# A nanobody against a ChsH2 zinc ribbon protein

The target was a ChsH2 rubredoxin-like zinc ribbon domain-containing protein from Sphingomonadaceae, possibly a single domain of it: MTGGDALLQRCRTCGTALYPRREICSRCLSGDLADLDVAGIPATMIALTTLHITHEPSLRPLLPLRIGTAVLADGLKLIAYAAPAVATGDAVLLSVVADPDGMPVMIAAGRPIAATGLADALNEGEEG

The starting binder was a nanobody (VHH) of 112 residues: EVQLVESGGGLVQAGGSLRLSCVASGILVRNSVLAWYRQPPGNERDWVATIYGDMILYADSVKGRFTVSRDNAKNTLYLQMNSLEPEDTATYYCWDFWNQIWGQGTLVTVSS

Predicted complex (target, then binder):
Amino acid sequence: MTGGDALLQRCRTCGTALYPRREICSRCLSGDLADLDVAGIPATMIALTTLHITHEPSLRPLLPLRIGTAVLADGLKLIAYAAPAVATGDAVLLSVVADPDGMPVMIAAGRPIAATGLADALNEGEEG
Amino acid sequence: EVQLVESGGGLVQAGGSLRLSCVASGILVRNSVLAWYRQPPGNERDWVATIYGDMILYADSVKGRFTVSRDNAKNTLYLQMNSLEPEDTATYYCWDFWNQIWGQGTLVTVSS
């Protein structure tokens, strides 16, 4: 994941979601790609794990962090942090937020996340 | 040009039902990530439901009472609202995730 780039792209020709970032649509070969501000795209959480340690100092105050793999309806797999209520097998909504270093990351929750940062997003996703 | 036009709003008594429509042009609803949001008077816009492919997710406050569906031939997204309550009073918007486009909204008023 490169800094400053959107996590997801959309092909404006065929409408498919693309990940990781590309120059050309993998489905239709169009170069007409748009960056996505991901706020509330449906996915299924297919795997989750809990991080109790990290080598990233900026993430340490947020431990333990739940992170896993989500799959979109078209089969695209993405890595996302998970809000506290999310369990493996759940239907979730993925949103893009900034981690403490300002890097774009995904968060999975039962609702679209309006917060812009990961710490706030984890708190927003706790609301029931 | 992508456009979303909501309709079907109106005044309804508590306990009643109403079906909203969102007619799309410039996109195909079958290929889109589409959502319903609502904005109660004087409040922020709240998420109601999202549909993508066969996946549909609902806000907890509407689960069991609201149903999203679409008619691909008419390129239309629907929101069936049952067991309406006064707190459901809001302007309802459809939203296209891919193009980041809102409709103009349709007002639903639920009287007690």
């Amino acid at each position: 994941m490169t800094g400053g780039d959107a996590l997801l792209q959309r092909c404006r020709t065929c409408g498919t979601a693309l990940y990781p970032r590309r120059e050309i649509c993998s489905r239709c070969l169009s170069g007409d790609l748009a960056d996505l501000d991901v706020a509330g795209i449906p996915a299924t959480m297919i795997a989750l794990t809990t991080l109790h340690i990290t080598h990233e100092p900026s993430l340490r105050p947020l431990l333990p962090l739940r992170i896993g793999t989500a799959v979109l309806a078209d089969g695209l797999k993405l890595i996302a942090y998970a809000a506290p209520a999310v369990a493996t097998g759940d239907a979730v909504l993925l949103s893009v937020v900034a981690d403490p270093d300002g890097m774009p990351v995904m968060i999975a929750a039962g609702r679209p996340i309006a917060a812009t940062g990961l710490a706030d997003a984890l708190n927003e996703g706790e609301e029931g | 040009e992508v456009q979303l036009v909501e309709s079907g709003g109106g005044l309804v008594q508590a306990g009643g039902s109403l079906r909203l429509s969102c007619v799309a042009s410039g996109i195909l609803v079958r290929n889109s990530v589409l959502a319903w949001y609502r904005q109660p008077p004087g409040n922020e816009r709240d998420w109601v439901a999202t549909i993508y492919g066969d996946m549909i997710l609902y806000a907890d406050s509407v689960k069991g009472r609201f149903t999203v569906s679409r008619d691909n031939a008419k390129n239309t997204l629907y929101l069936q609202m049952n067991s309406l309550e006064p707190e459901d009073t809001a302007t309802y918007y459809c939203w296209d995730f891919w193009n980041q486009i809102w409709g103009q909204g349709t007002l639903v008023t639920v009287s007690s």

The site centred on a target strand carrying Ile41 and Pro42, flanked by a loop from Leu36 to Ala39, the strand residues Arg10, Ala17 and Leu93, and further loops bearing Ala73 and Pro112. The binder's CDR2 lay over Pro42, its CDR3 reached toward Leu36 and Arg10, and its framework residue Trp47 rested against Leu93, Arg111 and Pro112. Numbering runs sequentially along each chain and follows no antibody scheme.

All structures and binding effects described here were computed, not measured, and may be mistaken. Each mutant was made from the incumbent, the best design up to that point, and was compared with it.

## The strand at target Ile41 and Pro42

Adding Val33Ala to the binder was predicted to weaken binding. Val33, in CDR1, had leaned against the target's Ile41, whereas alanine made no lasting contact, and binder Leu57 also slipped off target Pro42. A branched aliphatic group suits an isoleucine partner, and a lone methyl was probably too short to reach it. Valine stayed.

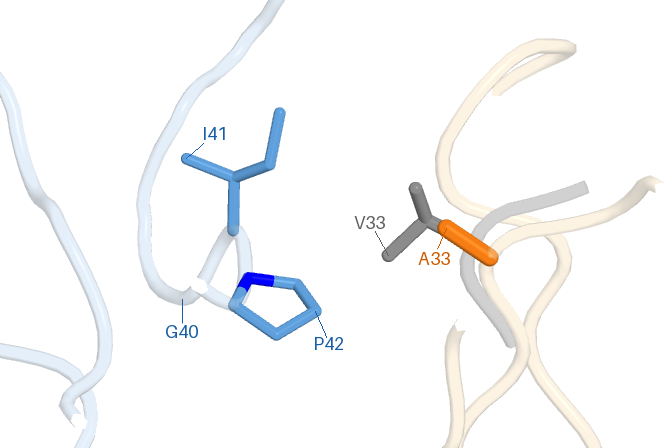
Val33Ala beside target Gly40, Ile41 and Pro42, with the old side chain in gray, the new one in orange and the target's residues in blue. Each close-up shows one of several predicted models, with close polar atoms joined by dashes; the text counts only contacts that most of the models share.

Following Tyr52Arg, the binder was expected to bind far more weakly. The CDR2 tyrosine had lain against target Pro42 and Ala73; with arginine, the complex could no longer be modelled reliably. Aromatic rings stack well on proline, and a flexible, charged chain was presumably a poor substitute on this surface. The swap was dropped.

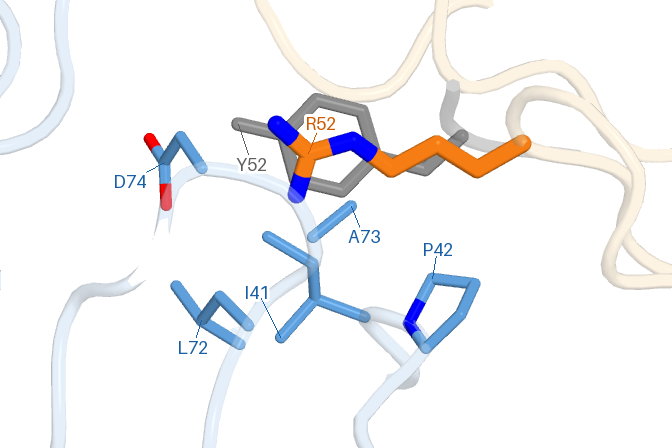
Tyr52Arg with target Ile41, Pro42, Leu72, Ala73 and Asp74.

The Met55Ser variant also bound far worse in the prediction and was discarded. Met55, in CDR2, had covered target Pro42, Ala43 and Ala91, but the mutant had no dependable placement. Serine has neither the reach nor the nonpolar character of methionine, so it may have left those small hydrophobic residues uncovered.

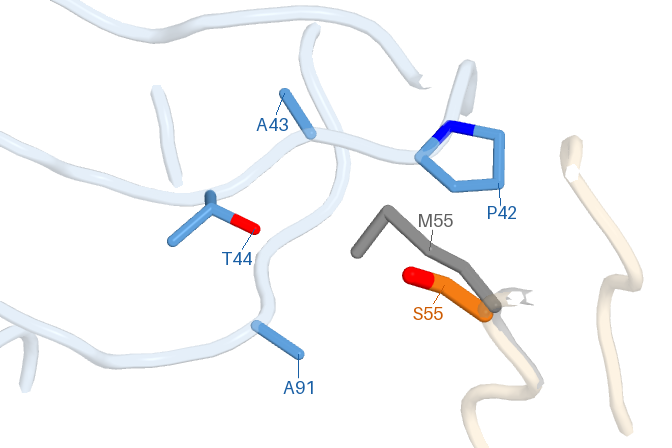
Met55Ser, laid onto the earlier design's pose, with target Pro42, Ala43, Thr44 and Ala91.

## The patches at target Leu93 and Leu36

With Leu57Tyr/Phe97Tyr on the binder, predicted binding fell sharply. Leu57, in CDR2, had sat on target Pro42, Ala91, Val92 and Leu93, while Phe97, in CDR3, had met Leu36, Val38, Ala39 and Ile41. The mutant's position on the target was uncertain. Each swap brought a hydroxyl to a nonpolar patch, and the first added considerable bulk, but their effects could not be separated. Neither was kept.

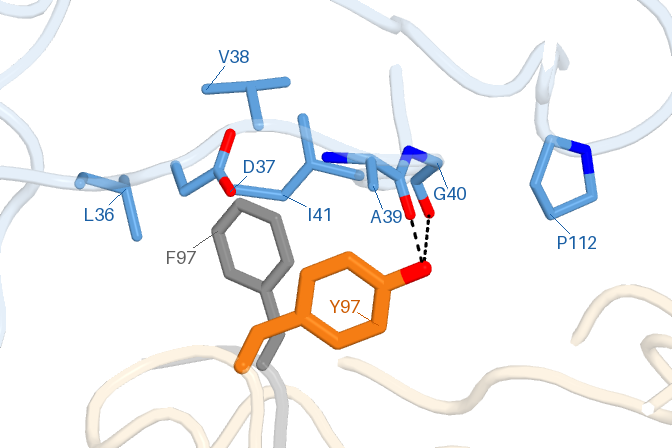
The Phe97Tyr swap with the target stretch from Leu36 to Ile41 and Pro112.

After Leu57Ser, the binder was predicted to hold the target far more loosely than the incumbent did. No trustworthy arrangement emerged to replace the one in which leucine met target Pro42 and Ala91 through Leu93. One possible reason is that a hydroxyl is costly to bury among hydrocarbon side chains that offer it no hydrogen bond. The incumbent stood.

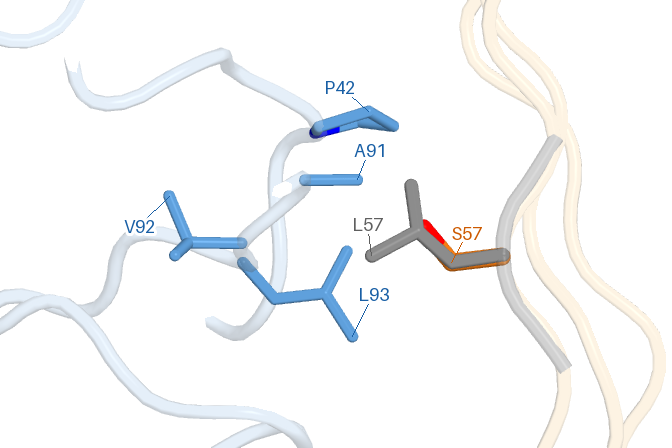
Leu57Ser with target Pro42, Ala91, Val92 and Leu93.

The computed verdict on Leu57Val was beneficial, and this mutant became the incumbent. Valine still touched target Pro42, Ala91 and Leu93, though not Val92. Elsewhere, binder Asn31 came against target Cys14 and Gly15, and binder Tyr52 gained a hydrogen bond to the Gly15 backbone. In exchange, the binder's Met55 left Ala91, its Phe97 left Ile41 and its Trp98 left Ala17. A shorter side chain that remained nonpolar seems to have let the nanobody settle differently on the site.

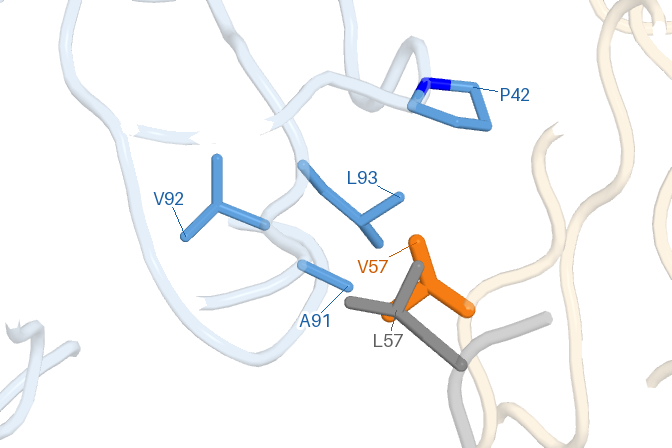
Leu57Val with target Pro42, Ala91, Val92 and Leu93.

Introducing Trp98Pro was expected to make binding weaker. The CDR3 tryptophan had spread over target Arg10, Gly15 and Leu36; proline reached Arg10 and Leu36 but not Gly15. The smaller ring offered less surface and would also have constrained the loop backbone, either of which might have been costly in this setting. The mutant was set aside.

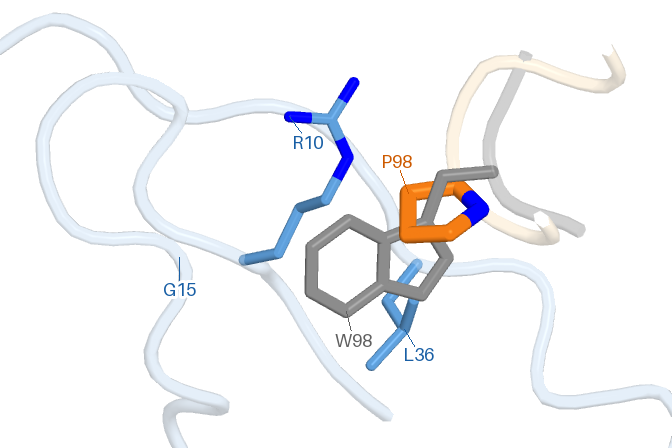
Trp98Pro with target Arg10, Gly15 and Leu36.

Following Val57Met/Phe97Tyr, modelled binding was much weaker, and the incumbent was unchanged. Methionine gave up valine's contact with target Pro42 and extended to Val92 and Gly110, while keeping Ala91 and Leu93. In the incumbent, Phe97 lay along target Val38, Ala39 and Gly40; tyrosine lost Val38 but formed a hydrogen bond to the Ala39 backbone. Binder Tyr52 also stopped resting against target Asp74. Both this mutant and Leu57Tyr/Phe97Tyr enlarged position 57 and put tyrosine at 97, so neither change could be blamed alone.

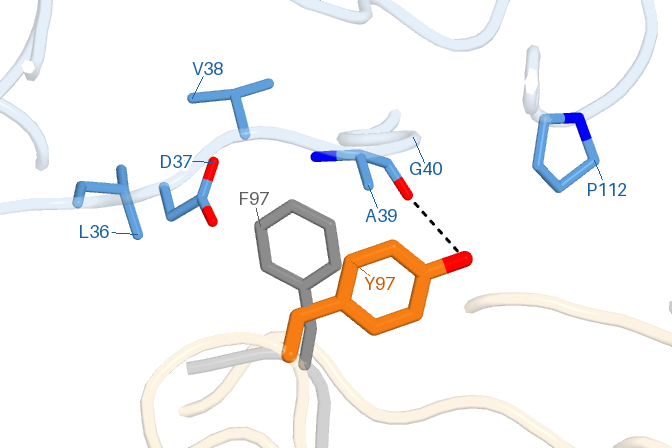
The Phe97Tyr swap with target Leu36 through Gly40 and Pro112.

The Trp98His variant was predicted to bind worse and was not retained. Histidine preserved the contacts with target Arg10 and Leu36, hydrogen-bonded to Arg10 through its own backbone, and replaced tryptophan's close fit against Gly15 with a hydrogen bond to that residue's backbone. Binder Val33, however, lost target Ile41. The new polar links apparently did not make up for the smaller ring and that lost hydrophobic contact.

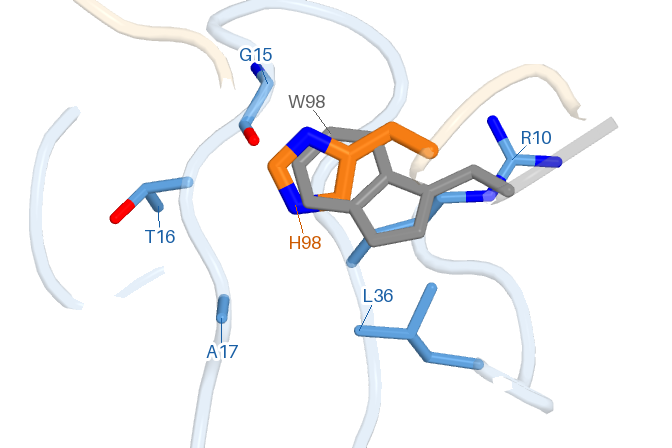
Trp98His with target Arg10, Gly15, Thr16, Ala17 and Leu36.

## The surface between target Pro42 and Ala73

With Asn31Ser/Met55Trp, computed binding dropped far below the incumbent's. Binder Asn31, in CDR1, had touched target Cys14 and Gly15, and binder Met55 now lay among Pro42, Ala43, Leu72 and Ala73. The mutant could not be placed with any assurance. An indole may have been too large for the methionine's space, or serine too short to stand in for asparagine; the pair left this unresolved and was rejected.

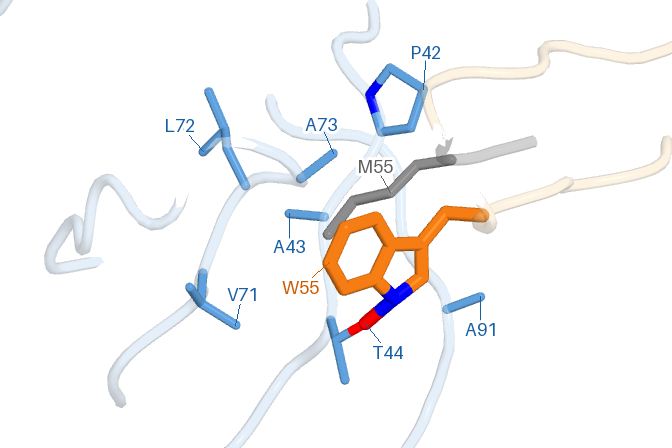
The Met55Trp swap with target Pro42, Ala43, Thr44, Val71, Leu72, Ala73 and Ala91.

After Met55Phe, the binder's predicted hold was looser than the incumbent's. Phenylalanine touched the same target residues as methionine, namely Pro42, Ala43, Leu72 and Ala73, so the contacts did not explain the loss. Taken with the serine mutant, the result suggested that this spot favored a nonpolar chain flexible enough to follow its contours. Methionine remained.

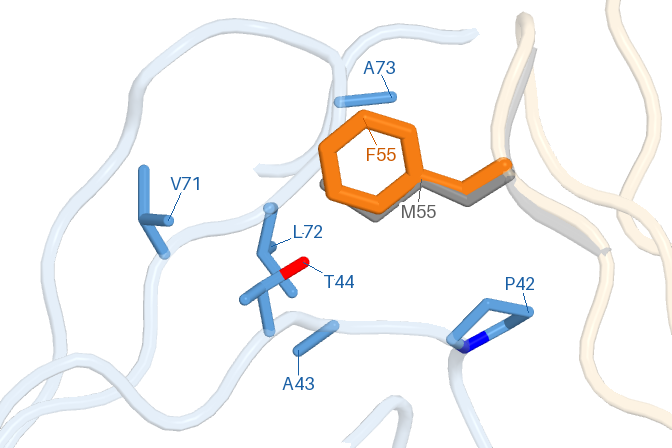
Met55Phe with target Pro42, Ala43, Thr44, Val71, Leu72 and Ala73.

Tyr52Arg/Asn99Met proved strongly detrimental in the calculation, yielding no credible docking, and was abandoned. In the incumbent, Tyr52 fitted against target Ile41, Pro42, Leu72, Ala73 and Asp74, and formed hydrogen bonds to Asp74 and the backbones of Gly15 and Ala17. Binder Asn99, in CDR3, only grazed target Arg10. Since Tyr52Arg alone had already been very damaging, it was the likelier cause, and the effect of Asn99Met remained unknown.

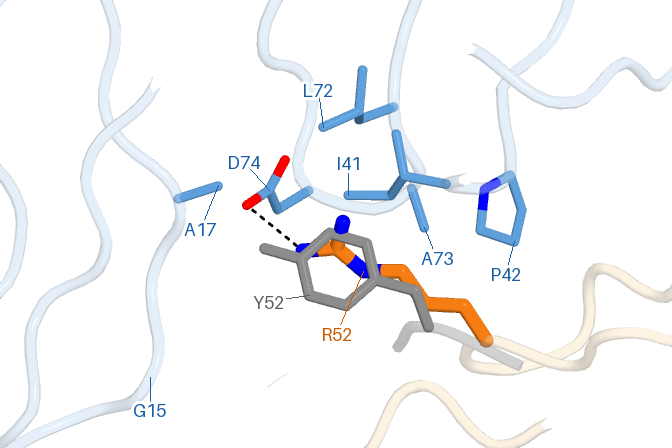
The Tyr52Arg swap with target Gly15, Ala17, Ile41, Pro42, Leu72, Ala73 and Asp74.

## The target backbone at Ala39 and the surroundings of Arg10

Adding Phe97Gln/Trp98Pro was predicted to tighten binding, and both swaps joined Val57 in the new incumbent. Where phenylalanine had lain along target Val38, Ala39 and Gly40, glutamine stayed against Ala39 and hydrogen-bonded to the backbones of Ala39 and Gly40. An amide is a natural partner for exposed peptide groups. Proline again kept target Arg10 and Leu36 and let go of Gly15. Because Trp98Pro alone had been unfavorable in the same parent, the change at 97 evidently tipped the balance, although whether it needed the neighboring proline was not tested.

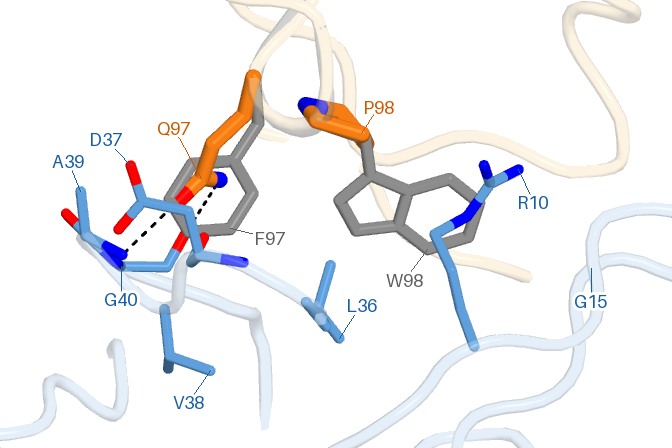
Phe97Gln/Trp98Pro with target Arg10, Gly15 and Leu36 through Gly40.

Following Tyr52Glu, the binder was computed to bind far more weakly, and tyrosine was retained. Glutamate formed a salt bridge with target Arg10 and still touched Pro42, but it forfeited the tyrosine's contacts with Ile41, Leu72, Ala73 and Asp74, along with the hydrogen bonds to Asp74 and the Ala17 backbone. Binder Gln97 traded its bond to the Gly40 backbone for one to the Asp37 backbone, while binder Asn31 left Cys14 and binder Pro98 left Arg10. With both charges faring badly at position 52, the ring and its hydroxyl appeared to matter more than any ion pair.

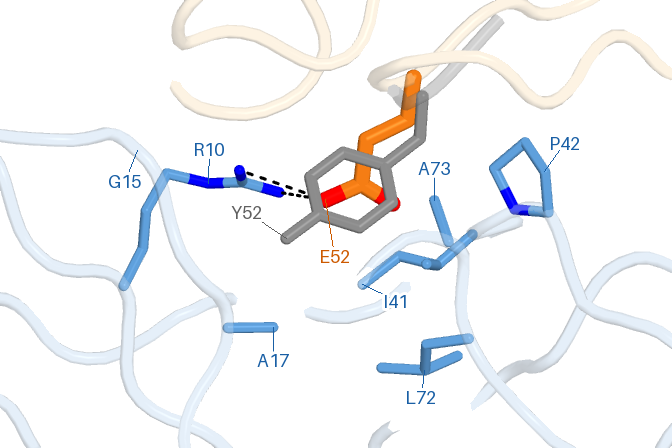
Tyr52Glu with target Arg10, Gly15, Ala17, Ile41, Pro42, Leu72 and Ala73.

The Gln97Ala variant was expected to bind about as well as the incumbent, which therefore kept its glutamine. Alanine lost the hydrogen bonds to target Ala39 and Gly40 and merely brushed Asp37. Those bonds thus seemed to contribute little overall, perhaps because water can satisfy the same backbone groups. The earlier gain may have owed more to removing phenylalanine beside the new proline than to installing an amide.

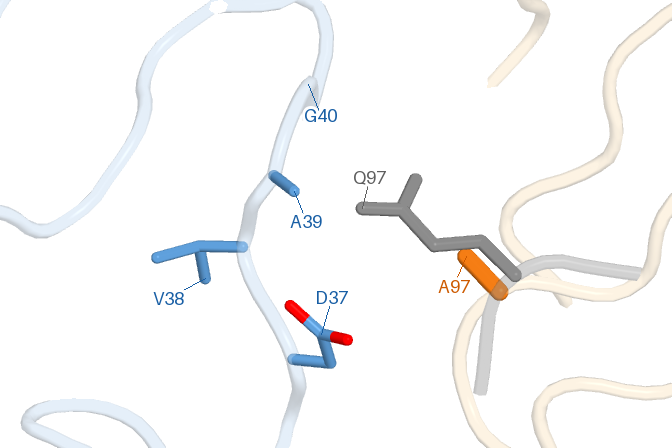
Gln97Ala with target Asp37, Val38, Ala39 and Gly40.

## Around the rim of the site

With Val57Gly on the binder, predicted binding rose, and the mutant took over as incumbent. Valine had been touching target Pro42, Ala91, Val92 and Leu93. Glycine only skimmed Pro42 and Leu93, and binder Thr50 lost Leu93 as well, so the contacts offered no explanation for the gain. Relief of crowding or extra backbone freedom in CDR2 might have been responsible. The result also implied that serine's poor showing here, in the starting design, was not simply a matter of small size.

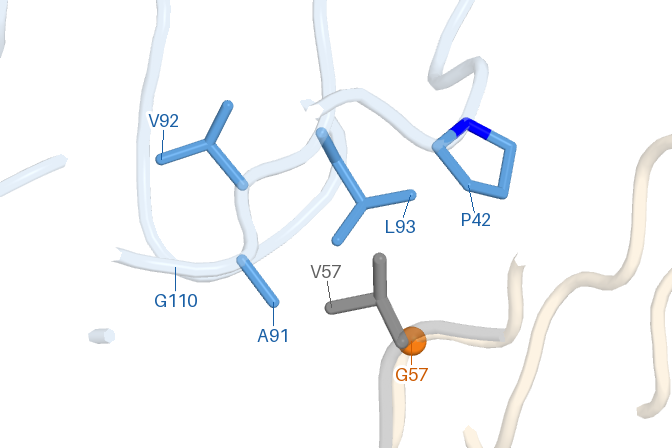
Val57Gly with target Pro42, Ala91, Val92, Leu93 and Gly110.

After Ser32Thr/Asp54Gln, the modelled grip was far looser than the incumbent's, and neither swap was adopted. Ser32, in CDR1, had made glancing contact with target Arg10, which threonine did not sustain. At CDR2 position 54, aspartate and glutamine both only brushed target Ala73. Such small differences did not account for so large a loss. An added branch or a removed charge could have altered the shape of either loop, but the two were not tested separately.

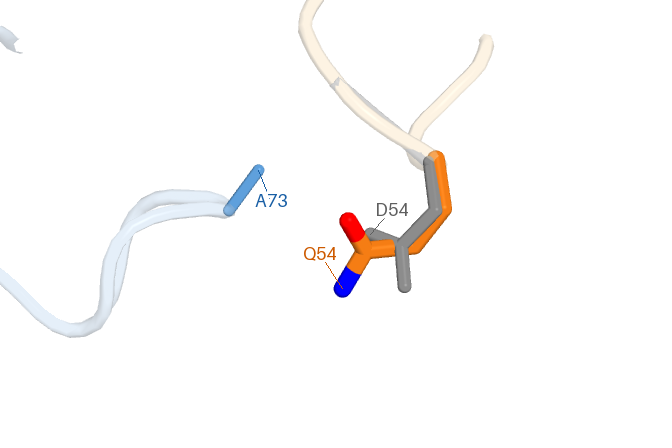
The Asp54Gln swap beside target Ala73.

The predicted verdict on Asn31Arg was detrimental, so asparagine stayed. Asn31 had lain against target Cys14 and Gly15, hydrogen-bonded to the Thr13 backbone, and used its own backbone to bond with Arg10. Arginine retained only the Cys14 contact. Binder Gln100 gained a hydrogen bond to target Asp37, but binder Tyr52 lost its bond to the Gly15 backbone. A compact amide probably fitted this turn better than a long chain bringing positive charge near the target's Arg10.

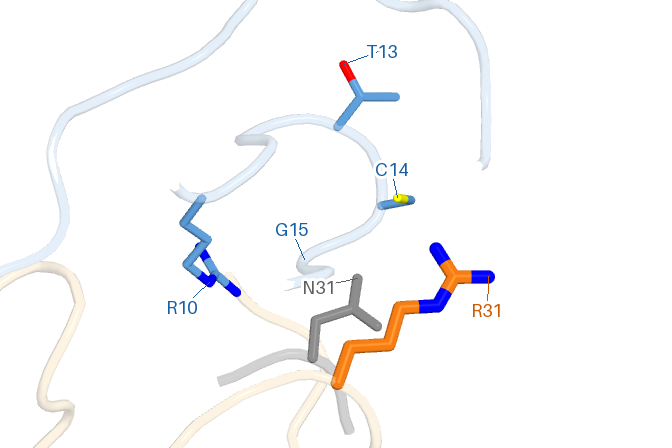
Asn31Arg with target Arg10, Thr13, Cys14 and Gly15.

## The whole complex

The best design overall carried Leu57Gly/Phe97Gln/Trp98Pro. It was predicted to bind far better than the starting nanobody, and its interface was modelled with confidence.

Its sequence was: EVQLVESGGGLVQAGGSLRLSCVASGILVRNSVLAWYRQPPGNERDWVATIYGDMIGYADSVKGRFTVSRDNAKNTLYLQMNSLEPEDTATYYCWDQPNQIWGQGTLVTVSS

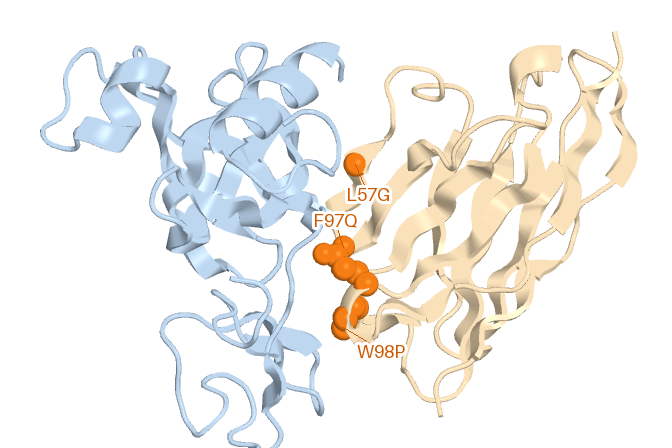
The whole final complex, with the target in pale blue, the binder in pale orange and the side chains that differ from the start as orange spheres.

## What this target wants from a binder

The predictions favored a nonpolar core around the target's Ile41 and Pro42, edged by hydrogen bonds. Binder position 52 called for tyrosine, with its ring against the surface from Pro42 to Ala73 and hydrogen bonds to Gly15, Ala17 and Asp74. Position 55 favored a flexible hydrophobic methionine, position 33 a valine long enough to reach Ile41, and position 31 a compact asparagine beside Thr13 to Gly15. Binder Trp47, against Leu93, Arg111 and Pro112, and Thr50, against Pro42, completed the interface but were never varied.

Elsewhere the predictions favored less bulk. Binder position 57 did best as glycine, followed by valine. In CDR3, glutamine or alanine at 97 served with proline at 98, whereas proline or histidine at 98 was unfavorable while Phe97 remained.

The changes to avoid were charge at 52, arginine at 31, alanine at 33, serine at 55 or 57, and an aromatic ring at 55. Larger residues at 57, tyrosine at 97 and the swaps at 32 and 54 were also suspect, though seen only in combination. New hydrogen bonds or a salt bridge did not improve predicted binding when they came at the expense of contacts with Ile41 and its neighbors.